# Interface chemistry of an antibody Fv designed against a bacterial FHA domain-containing protein

The target is a bacterial FHA domain-containing protein: MSTAAVMSSGFPGPDRRRHRVYVTRNTEYHFRDGFCVAVRDRRTGDFLRGHLALRRRIHGGLKFYLNGAIVPNPGDPQPGEALYFAYEGRDLVTSPLERVDRPEKVLVESYPPLS

The starting Fv has heavy (HC) and light (LC) chains, each numbered sequentially: VH: EVQLVESGGGLVQPGGSLRLSCAASGFPFGFSGMNWVRQAPGKGLEWVGEILAKSGGYTTHYAESVKGRFTISRDDSKNSLYLQMNSLKTEDTAVYYCARSYLYADGRGYSVVILDPWGQGTTVTVSS VL: DIVMTQTPLSLSVTPGQPASISCKSSQSVLDSKGATQLNWVLQKPGQSPQRLIYEVSNRFSGVPDRFSGSGSGTDFTLKISRVEAEDVGVYYCMQGVTLITFGQGTKLEIK

In silico complex, binder last:
Amino acid sequence: MSTAAVMSSGFPGPDRRRHRVYVTRNTEYHFRDGFCVAVRDRRTGDFLRGHLALRRRIHGGLKFYLNGAIVPNPGDPQPGEALYFAYEGRDLVTSPLERVDRPEKVLVESYPPLS
Amino acid sequence: EVQLVESGGGLVQPGGSLRLSCAASGFPFGFSGMNWVRQAPGKGLEWVGEILAKSGGYTTHYAESVKGRFTISRDDSKNSLYLQMNSLKTEDTAVYYCARSYLYADGRGYSVVILDPWGQGTTVTVSS
Amino acid sequence: DIVMTQTPLSLSVTPGQPASISCKSSQSVLDSKGATQLNWVLQKPGQSPQRLIYEVSNRFSGVPDRFSGSGSGTDFTLKISRVEAEDVGVYYCMQGVTLITFGQGTKLEIK
Repeated sequence: MSTAAVMSSGFPGPDRRRHRVYVTRNTEYHFRDGFCVAVRDRRTGDFLRGHLALRRRIHGGLKFYLNGAIVPNPGDPQPGEALYFAYEGRDLVTSPLERVDRPEKVLVESYPPLS
Repeated sequence: EVQLVESGGGLVQPGGSLRLSCAASGFPFGFSGMNWVRQAPGKGLEWVGEILAKSGGYTTHYAESVKGRFTISRDDSKNSLYLQMNSLKTEDTAVYYCARSYLYADGRGYSVVILDPWGQGTTVTVSS
Repeated sequence: DIVMTQTPLSLSVTPGQPASISCKSSQSVLDSKGATQLNWVLQKPGQSPQRLIYEVSNRFSGVPDRFSGSGSGTDFTLKISRVEAEDVGVYYCMQGVTLITFGQGTKLEIK
């Protein structure tokens, strides 16, 4: 799929393009292939092994406005939008997204097992 | 923009039946929990019941005051929530709101149940 | 069923003065995951209810910082440090541990 010159733009190794980190006010949501594989508390740096988002996929972003309006984005969430996930009978909604990062390989290797 | 619109309210005699509808737009209805909440004239809010999304098996729960008389259903293909009210009593007189429920994660390993948004309400009057 | 009891049921406040609303639950509103399922909802005159505070003390976006929530166990408080005209309405505490129940509401008026 890739040329010898560029496997993918900015990709330092085979797993970097498959990983994203969605960073909210207090939380990092770490994804592989569109599924949440790790959740980290931003203040402590600890992985939260029982988080409800684990093993879930993002179904979009939600923009909450001061007048009470809620505007969905069915695509990739943008900064200022809450992430939302399908969950057991109710969607799970986060605080607004601050940024999306690509994680370093060493961090990905430290993800706790989902088992 | 308006996200939830209730309809079907009206005047009905005690013992009668009425069916309320709630049309939803502007959020992922099929993934959301949905609720009915009522407010009797001059009184506070009273939760009537809920129906969970398909991912929760469409499970319903009801307040004791309406259990056995009211039935909540939904049609995800029409983004619609329904309340069938049977054996109506004068104390069922209220404005009926529909409201979406979701789990809000502040990112500290737990989540809280939030009702948002709410519709504008539809009025049910039960009197002879 | 968890009963939510608010006091006072009505509160008349001079603009610029503080307001305080108490909410007591008949049993703990702490769920098995460690969340305190205590929220505050505001219904302004002629409007539908709207979210205000989640999990005791956290303001939703757009809620002014003059609103603060506190409490633990079964005793919770909503405070407004300096009441403004736009704050009039009925304030409800709400629990989400076992089904959903509301307090009776506290009507806030301006003198």

All structures here are predicted, and effects on binding are computed from their interfaces rather than measured.

## CDR-H2 and the middle of CDR-H3

The first design carries HC Ala53→Leu in CDR-H2, and computed binding falls sharply. Alanine rests against target Gly89 and shares a backbone hydrogen bond with it. Leucine yields no reliable model of the complex, but so close a backbone approach probably leaves little room for it. The starting Fv remains the current lead.

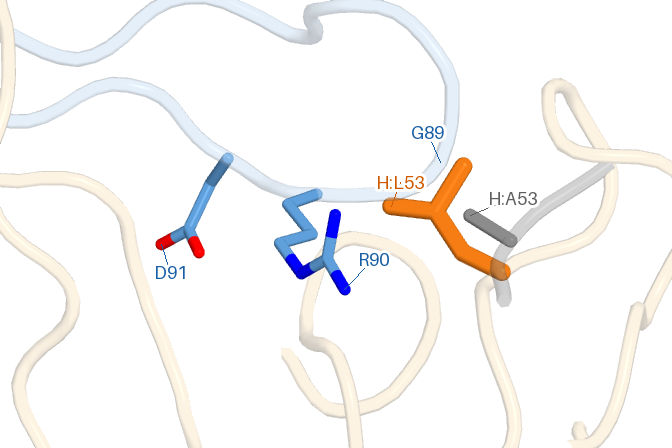
HC Ala53→Leu, with the old side chain in gray, the new in orange, and target Gly89, Arg90 and Asp91 in blue. In every panel, a dashed line is a polar contact in that particular model; the text follows the consensus of the predictions, so the two can differ.

In CDR-H3, HC Ala105→Trp is computed to be unfavorable. Tryptophan keeps alanine's backbone hydrogen bond to target Val93 and its packing on Leu92, and also reaches target His51, Leu52 and Thr94. The added contact brings no benefit, perhaps because the bulky ring fits this partly polar site poorly.

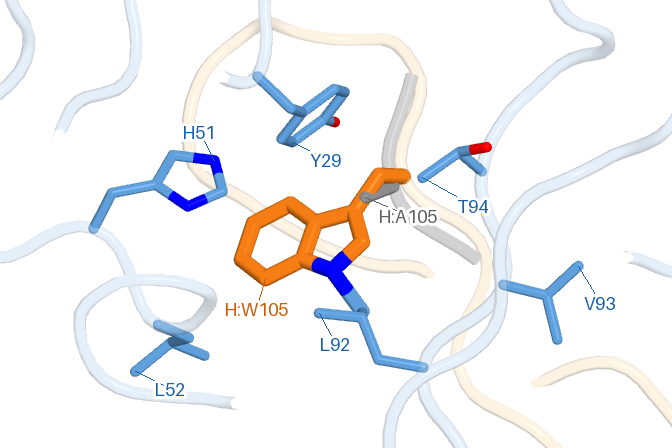
HC Ala105→Trp among target His51, Leu52, Leu92, Val93 and Thr94.

With HC Arg108→Phe, in the same loop, computed binding goes up. Arginine sits near the like charge of target Arg43, whereas phenylalanine lies against target Asp41 and Leu48. Relief of repulsion and new packing plausibly outweigh a lost contact between HC Ala105 and target Leu92. This design becomes the current lead.

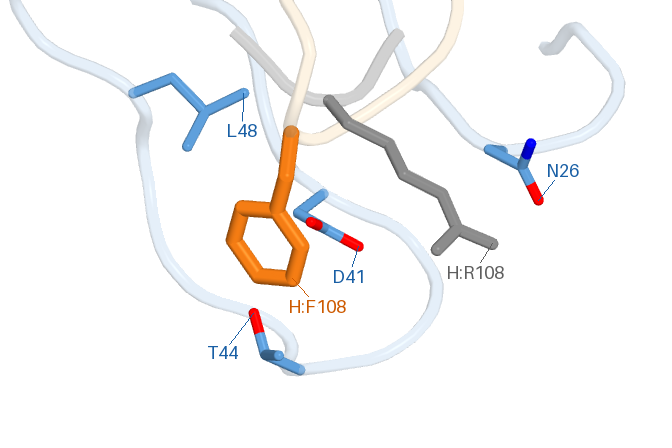
HC Arg108→Phe with target Asn26, Asp41, Thr44 and Leu48.

## The heavy-chain loops along target Ala86 to Ser95

The CDR-H1 swap HC Gly33→Ala is predicted to destabilize the complex. Glycine only grazes target Gly89 and Arg90, while the added methyl group presses on Arg90. Hydrogen bonds from HC Ser101 to target Arg90 and from HC Ser55 to the target Tyr87 backbone disappear, suggesting that even a small addition disturbs its neighbors.

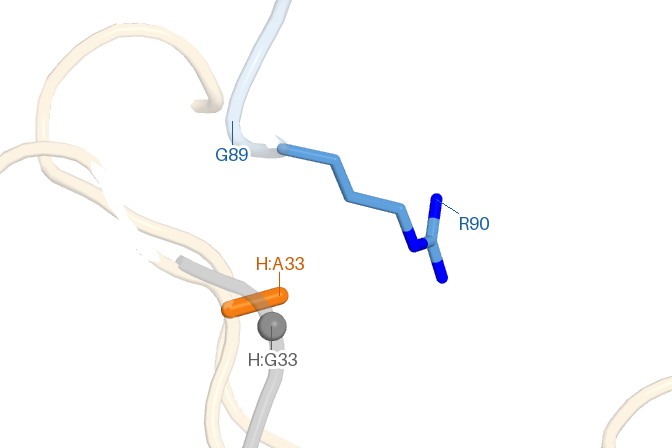
HC Gly33→Ala beside target Gly89 and Arg90.

Computed binding drops steeply with HC Tyr104→Trp in CDR-H3. Both rings lie along target Val93, Thr94 and Ser95. Changes elsewhere are mixed: LC Tyr54 gains a hydrogen bond to target Arg25, for example, while HC Phe108 leaves target Asp41. The contacts do not explain so large a penalty.

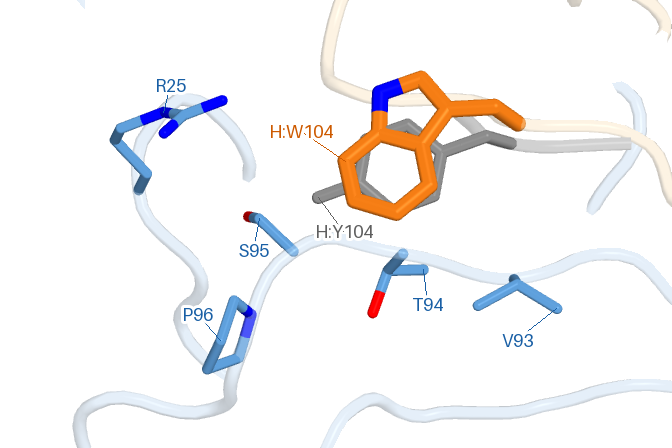
HC Tyr104→Trp with target Arg25, Val93, Thr94, Ser95 and Pro96.

HC Val113→Ile, later in CDR-H3, leaves computed binding about level. Either side chain merely brushes target Arg90, so the extra carbon apparently finds nothing useful to cover. The current lead keeps valine.

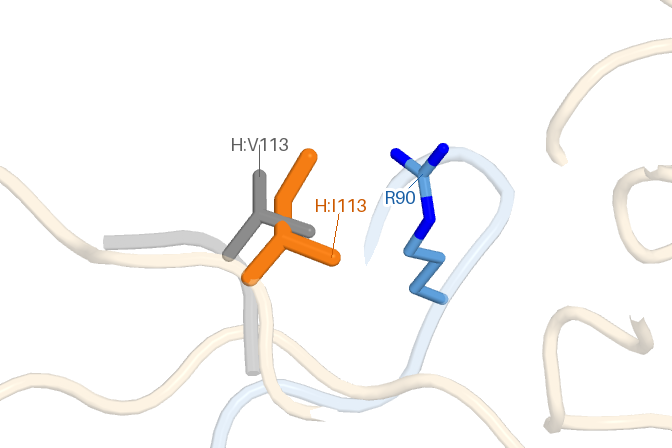
HC Val113→Ile near target Arg90.

The design with HC Phe31→Leu in CDR-H1 is computed to be neutral. Leucine preserves the packing on target His59 and Ala86 and the backbone hydrogen bond to Asp91, and adds contact with target Tyr84. An aliphatic side chain seems to serve as well as a ring, and the current lead is unchanged.

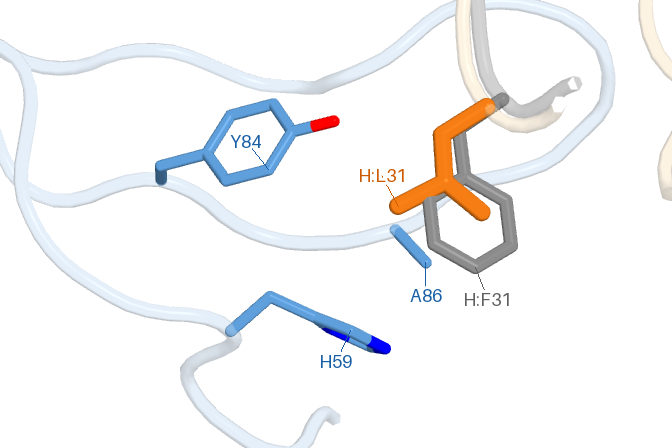
HC Phe31→Leu with target His59, Tyr84 and Ala86.

HC Ser111→Leu in CDR-H3 lowers computed binding. Serine scarcely reaches target Leu52 and Leu92, and leucine settles against both. However, HC Leu103 loses its own contact with target Leu92, so the larger side chain may compete for a surface that is already occupied.

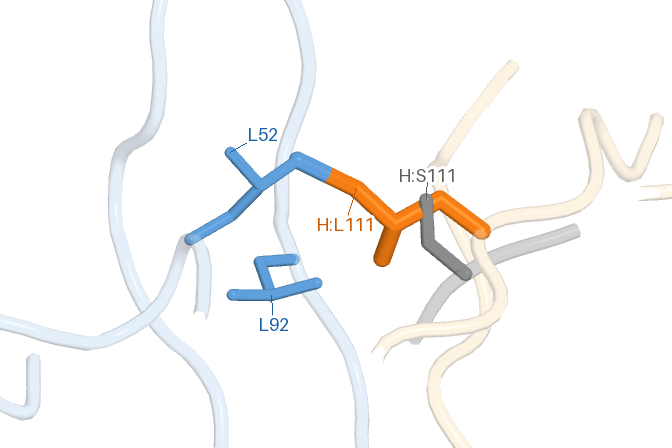
HC Ser111→Leu beside target Leu52 and Leu92.

The swap HC Leu103→Arg, also in CDR-H3, is computed to be unfavorable. Backbone hydrogen bonds to target Asp91 and Val93 survive, as does packing on Tyr87 and Leu92. Where leucine lies against target Arg90, though, arginine brings a second positive charge, and repulsion is the likely cost.

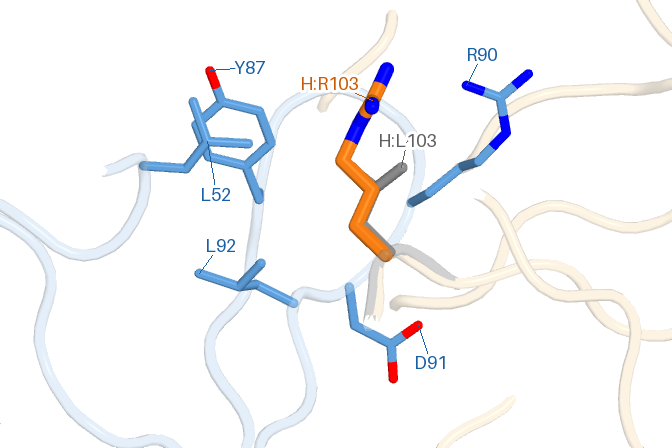
HC Leu103→Arg among target Tyr87, Arg90, Asp91 and Leu92.

Together, HC Phe31→Leu and HC Ser111→Ala are predicted to stabilize the complex. Leucine again adds target Tyr84, while alanine, like serine, hardly meets target Leu52 and Leu92. Elsewhere, HC Gln3 and Phe27 gain packing on target Ala69 and Ile70, respectively, and HC Asp106 loses a hydrogen bond to target Ser95. Since the leucine alone is neutral, the alanine probably contributes, either independently or through the pairing, although its contacts do not show how. Both swaps enter the current lead.

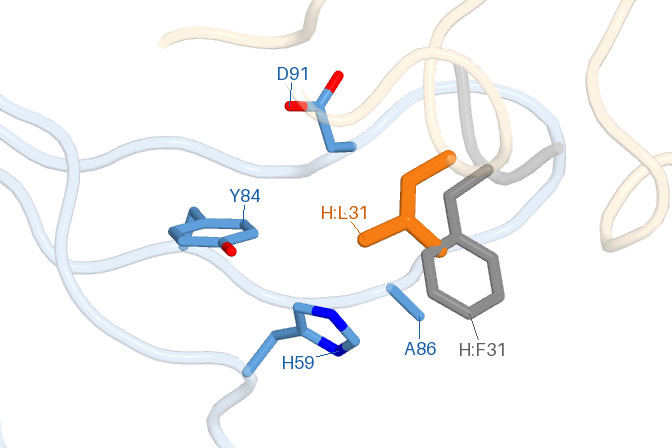
HC Phe31→Leu with target His59, Tyr84, Ala86 and Asp91.

## CDR-H2 at target Gly89

HC Ala53→Ser makes little difference to computed binding. Serine retains alanine's contacts with target Gly89 and adds a side-chain hydrogen bond to its backbone. That bond may only repay the cost of removing water from the hydroxyl, and alanine stays.

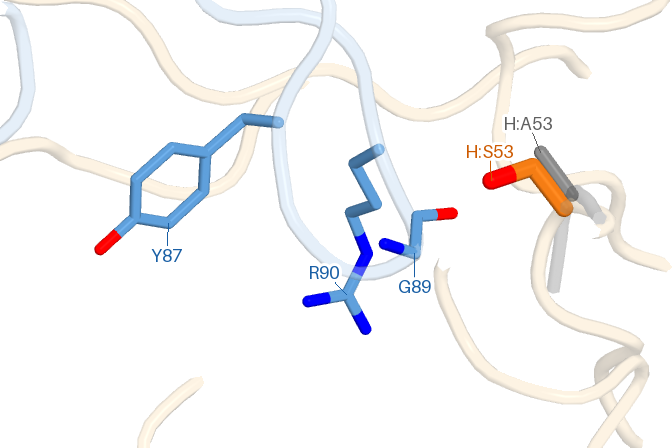
HC Ala53→Ser beside target Tyr87, Gly89 and Arg90.

At the same position, HC Ala53→Ile is predicted to destabilize the complex severely. Isoleucine holds on to target Gly89 and also touches Arg90, but HC Gln3 loses its contacts with target Ala69 and Ile70. Bulk here may shift how the Fv sits, which would fit the tolerance of alanine and serine and the heavy penalties for leucine and isoleucine.

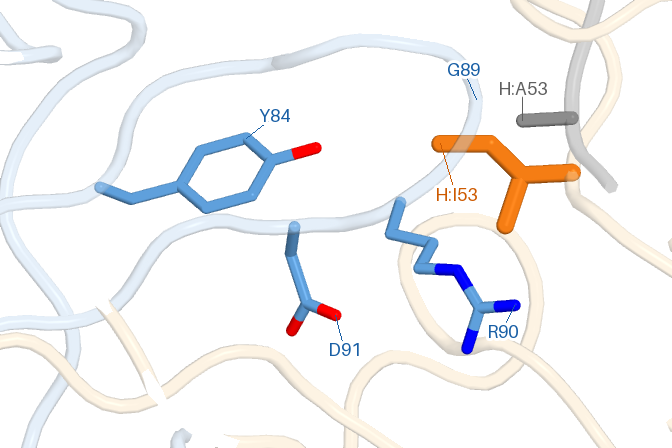
HC Ala53→Ile with target Tyr84, Gly89, Arg90 and Asp91.

## CDR-H3 near target His51

Computed binding rises with HC Ala105→Asp. The backbone hydrogen bond to target Val93 persists, and aspartate adds one to target His51, which also engages the backbones of HC Gly107 and Gly109. This network appears to outweigh lost hydrogen bonds to target Asn26 and Tyr87. A short polar group seems to suit the histidine better than tryptophan's bulk, and the swap joins the current lead.

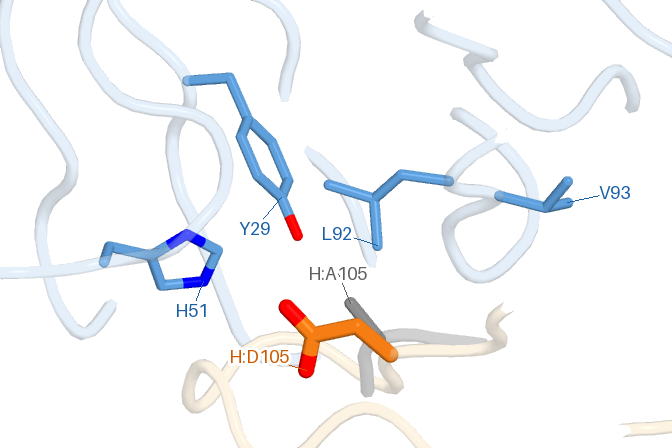
HC Ala105→Asp with target Tyr29, His51, Leu92 and Val93.

## CDR-H1 and the frameworks

HC Phe27→Asp in CDR-H1 is computed to be favorable. Phenylalanine leans on target Ile70, whereas aspartate only skims target Pro72 and Tyr84. HC Val2 takes over from HC Gln3 at target Ile70, with packing and a backbone hydrogen bond, and HC Ser32 gains a hydrogen bond to target Asp91. The benefit is therefore probably indirect, arising as nearby segments resettle. This design becomes the current lead.

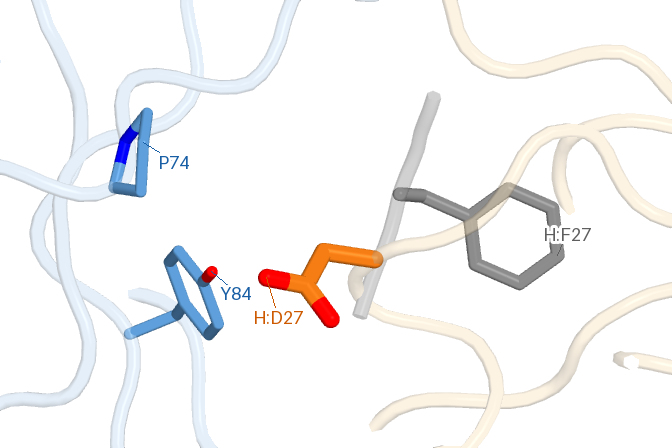
HC Phe27→Asp near target Pro74 and Tyr84, with the previous binder superimposed on the new pose.

The framework swap LC Tyr54→Arg has no appreciable effect on computed binding. Neither residue makes a lasting contact with the target in this setting, which probably explains the indifference. Tyrosine is retained.

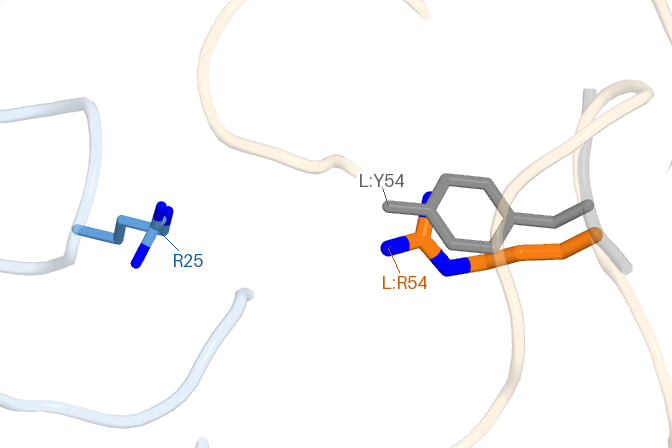
LC Tyr54→Arg with target Arg25.

With HC Leu31→Lys in CDR-H1, computed binding goes down. Lysine keeps the backbone hydrogen bond to target Asp91 and still meets His59 and Tyr84, but loses leucine's packing on target Ala86 and Asp91. No salt bridge forms in return. The site appears to prefer nonpolar side chains, and leucine stays.

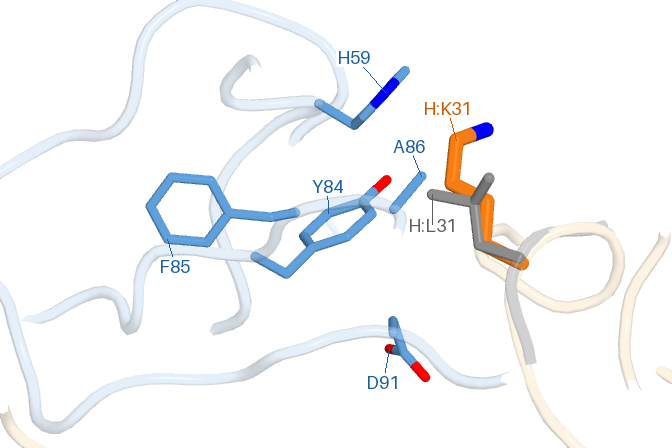
HC Leu31→Lys among target His59, Tyr84, Ala86 and Asp91.

## The interface as a whole

The best design combines HC Phe27→Asp, Phe31→Leu, Ala105→Asp, Arg108→Phe and Ser111→Ala, and its computed binding is far above that of the starting Fv.

Its sequence is: VH: EVQLVESGGGLVQPGGSLRLSCAASGDPFGLSGMNWVRQAPGKGLEWVGEILAKSGGYTTHYAESVKGRFTISRDDSKNSLYLQMNSLKTEDTAVYYCARSYLYDDGFGYAVVILDPWGQGTTVTVSS VL: DIVMTQTPLSLSVTPGQPASISCKSSQSVLDSKGATQLNWVLQKPGQSPQRLIYEVSNRFSGVPDRFSGSGSGTDFTLKISRVEAEDVGVYYCMQGVTLITFGQGTKLEIK

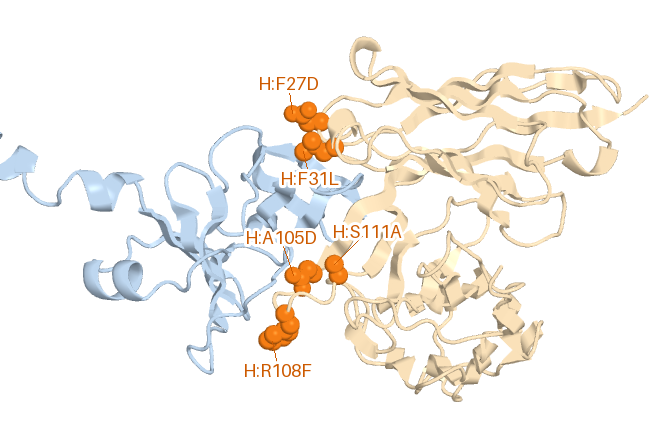
The final complex, with the target in pale blue, the binder in pale orange and side chains changed from the start as orange spheres.

The predictions favor a binder whose heavy chain follows target Gly89 to Val93, held by backbone hydrogen bonds from HC positions 31, 33, 53, 103 and 105. Salt bridges join HC Glu50 to target Arg90 and HC Arg100 to target Asp91, although no swap tests them.

Around this core, the models prefer nonpolar leucine or phenylalanine at HC 31, leucine at HC 103 and tyrosine at HC 104. They also favor aspartate at HC 105 as a partner for target His51, uncharged phenylalanine at HC 108, and aspartate over phenylalanine at HC 27. Several positions do best when small: glycine at HC 33, alanine or serine at HC 53, and alanine at HC 111, at least alongside HC Leu31.

The predictions disfavor added bulk at those small positions, tryptophan at HC 104 or 105, lysine at HC 31, and positive charge near target Arg43 or Arg90. On this surface, a side chain that touches more of the target often lowers computed binding, so fit and charge appear to matter more than size.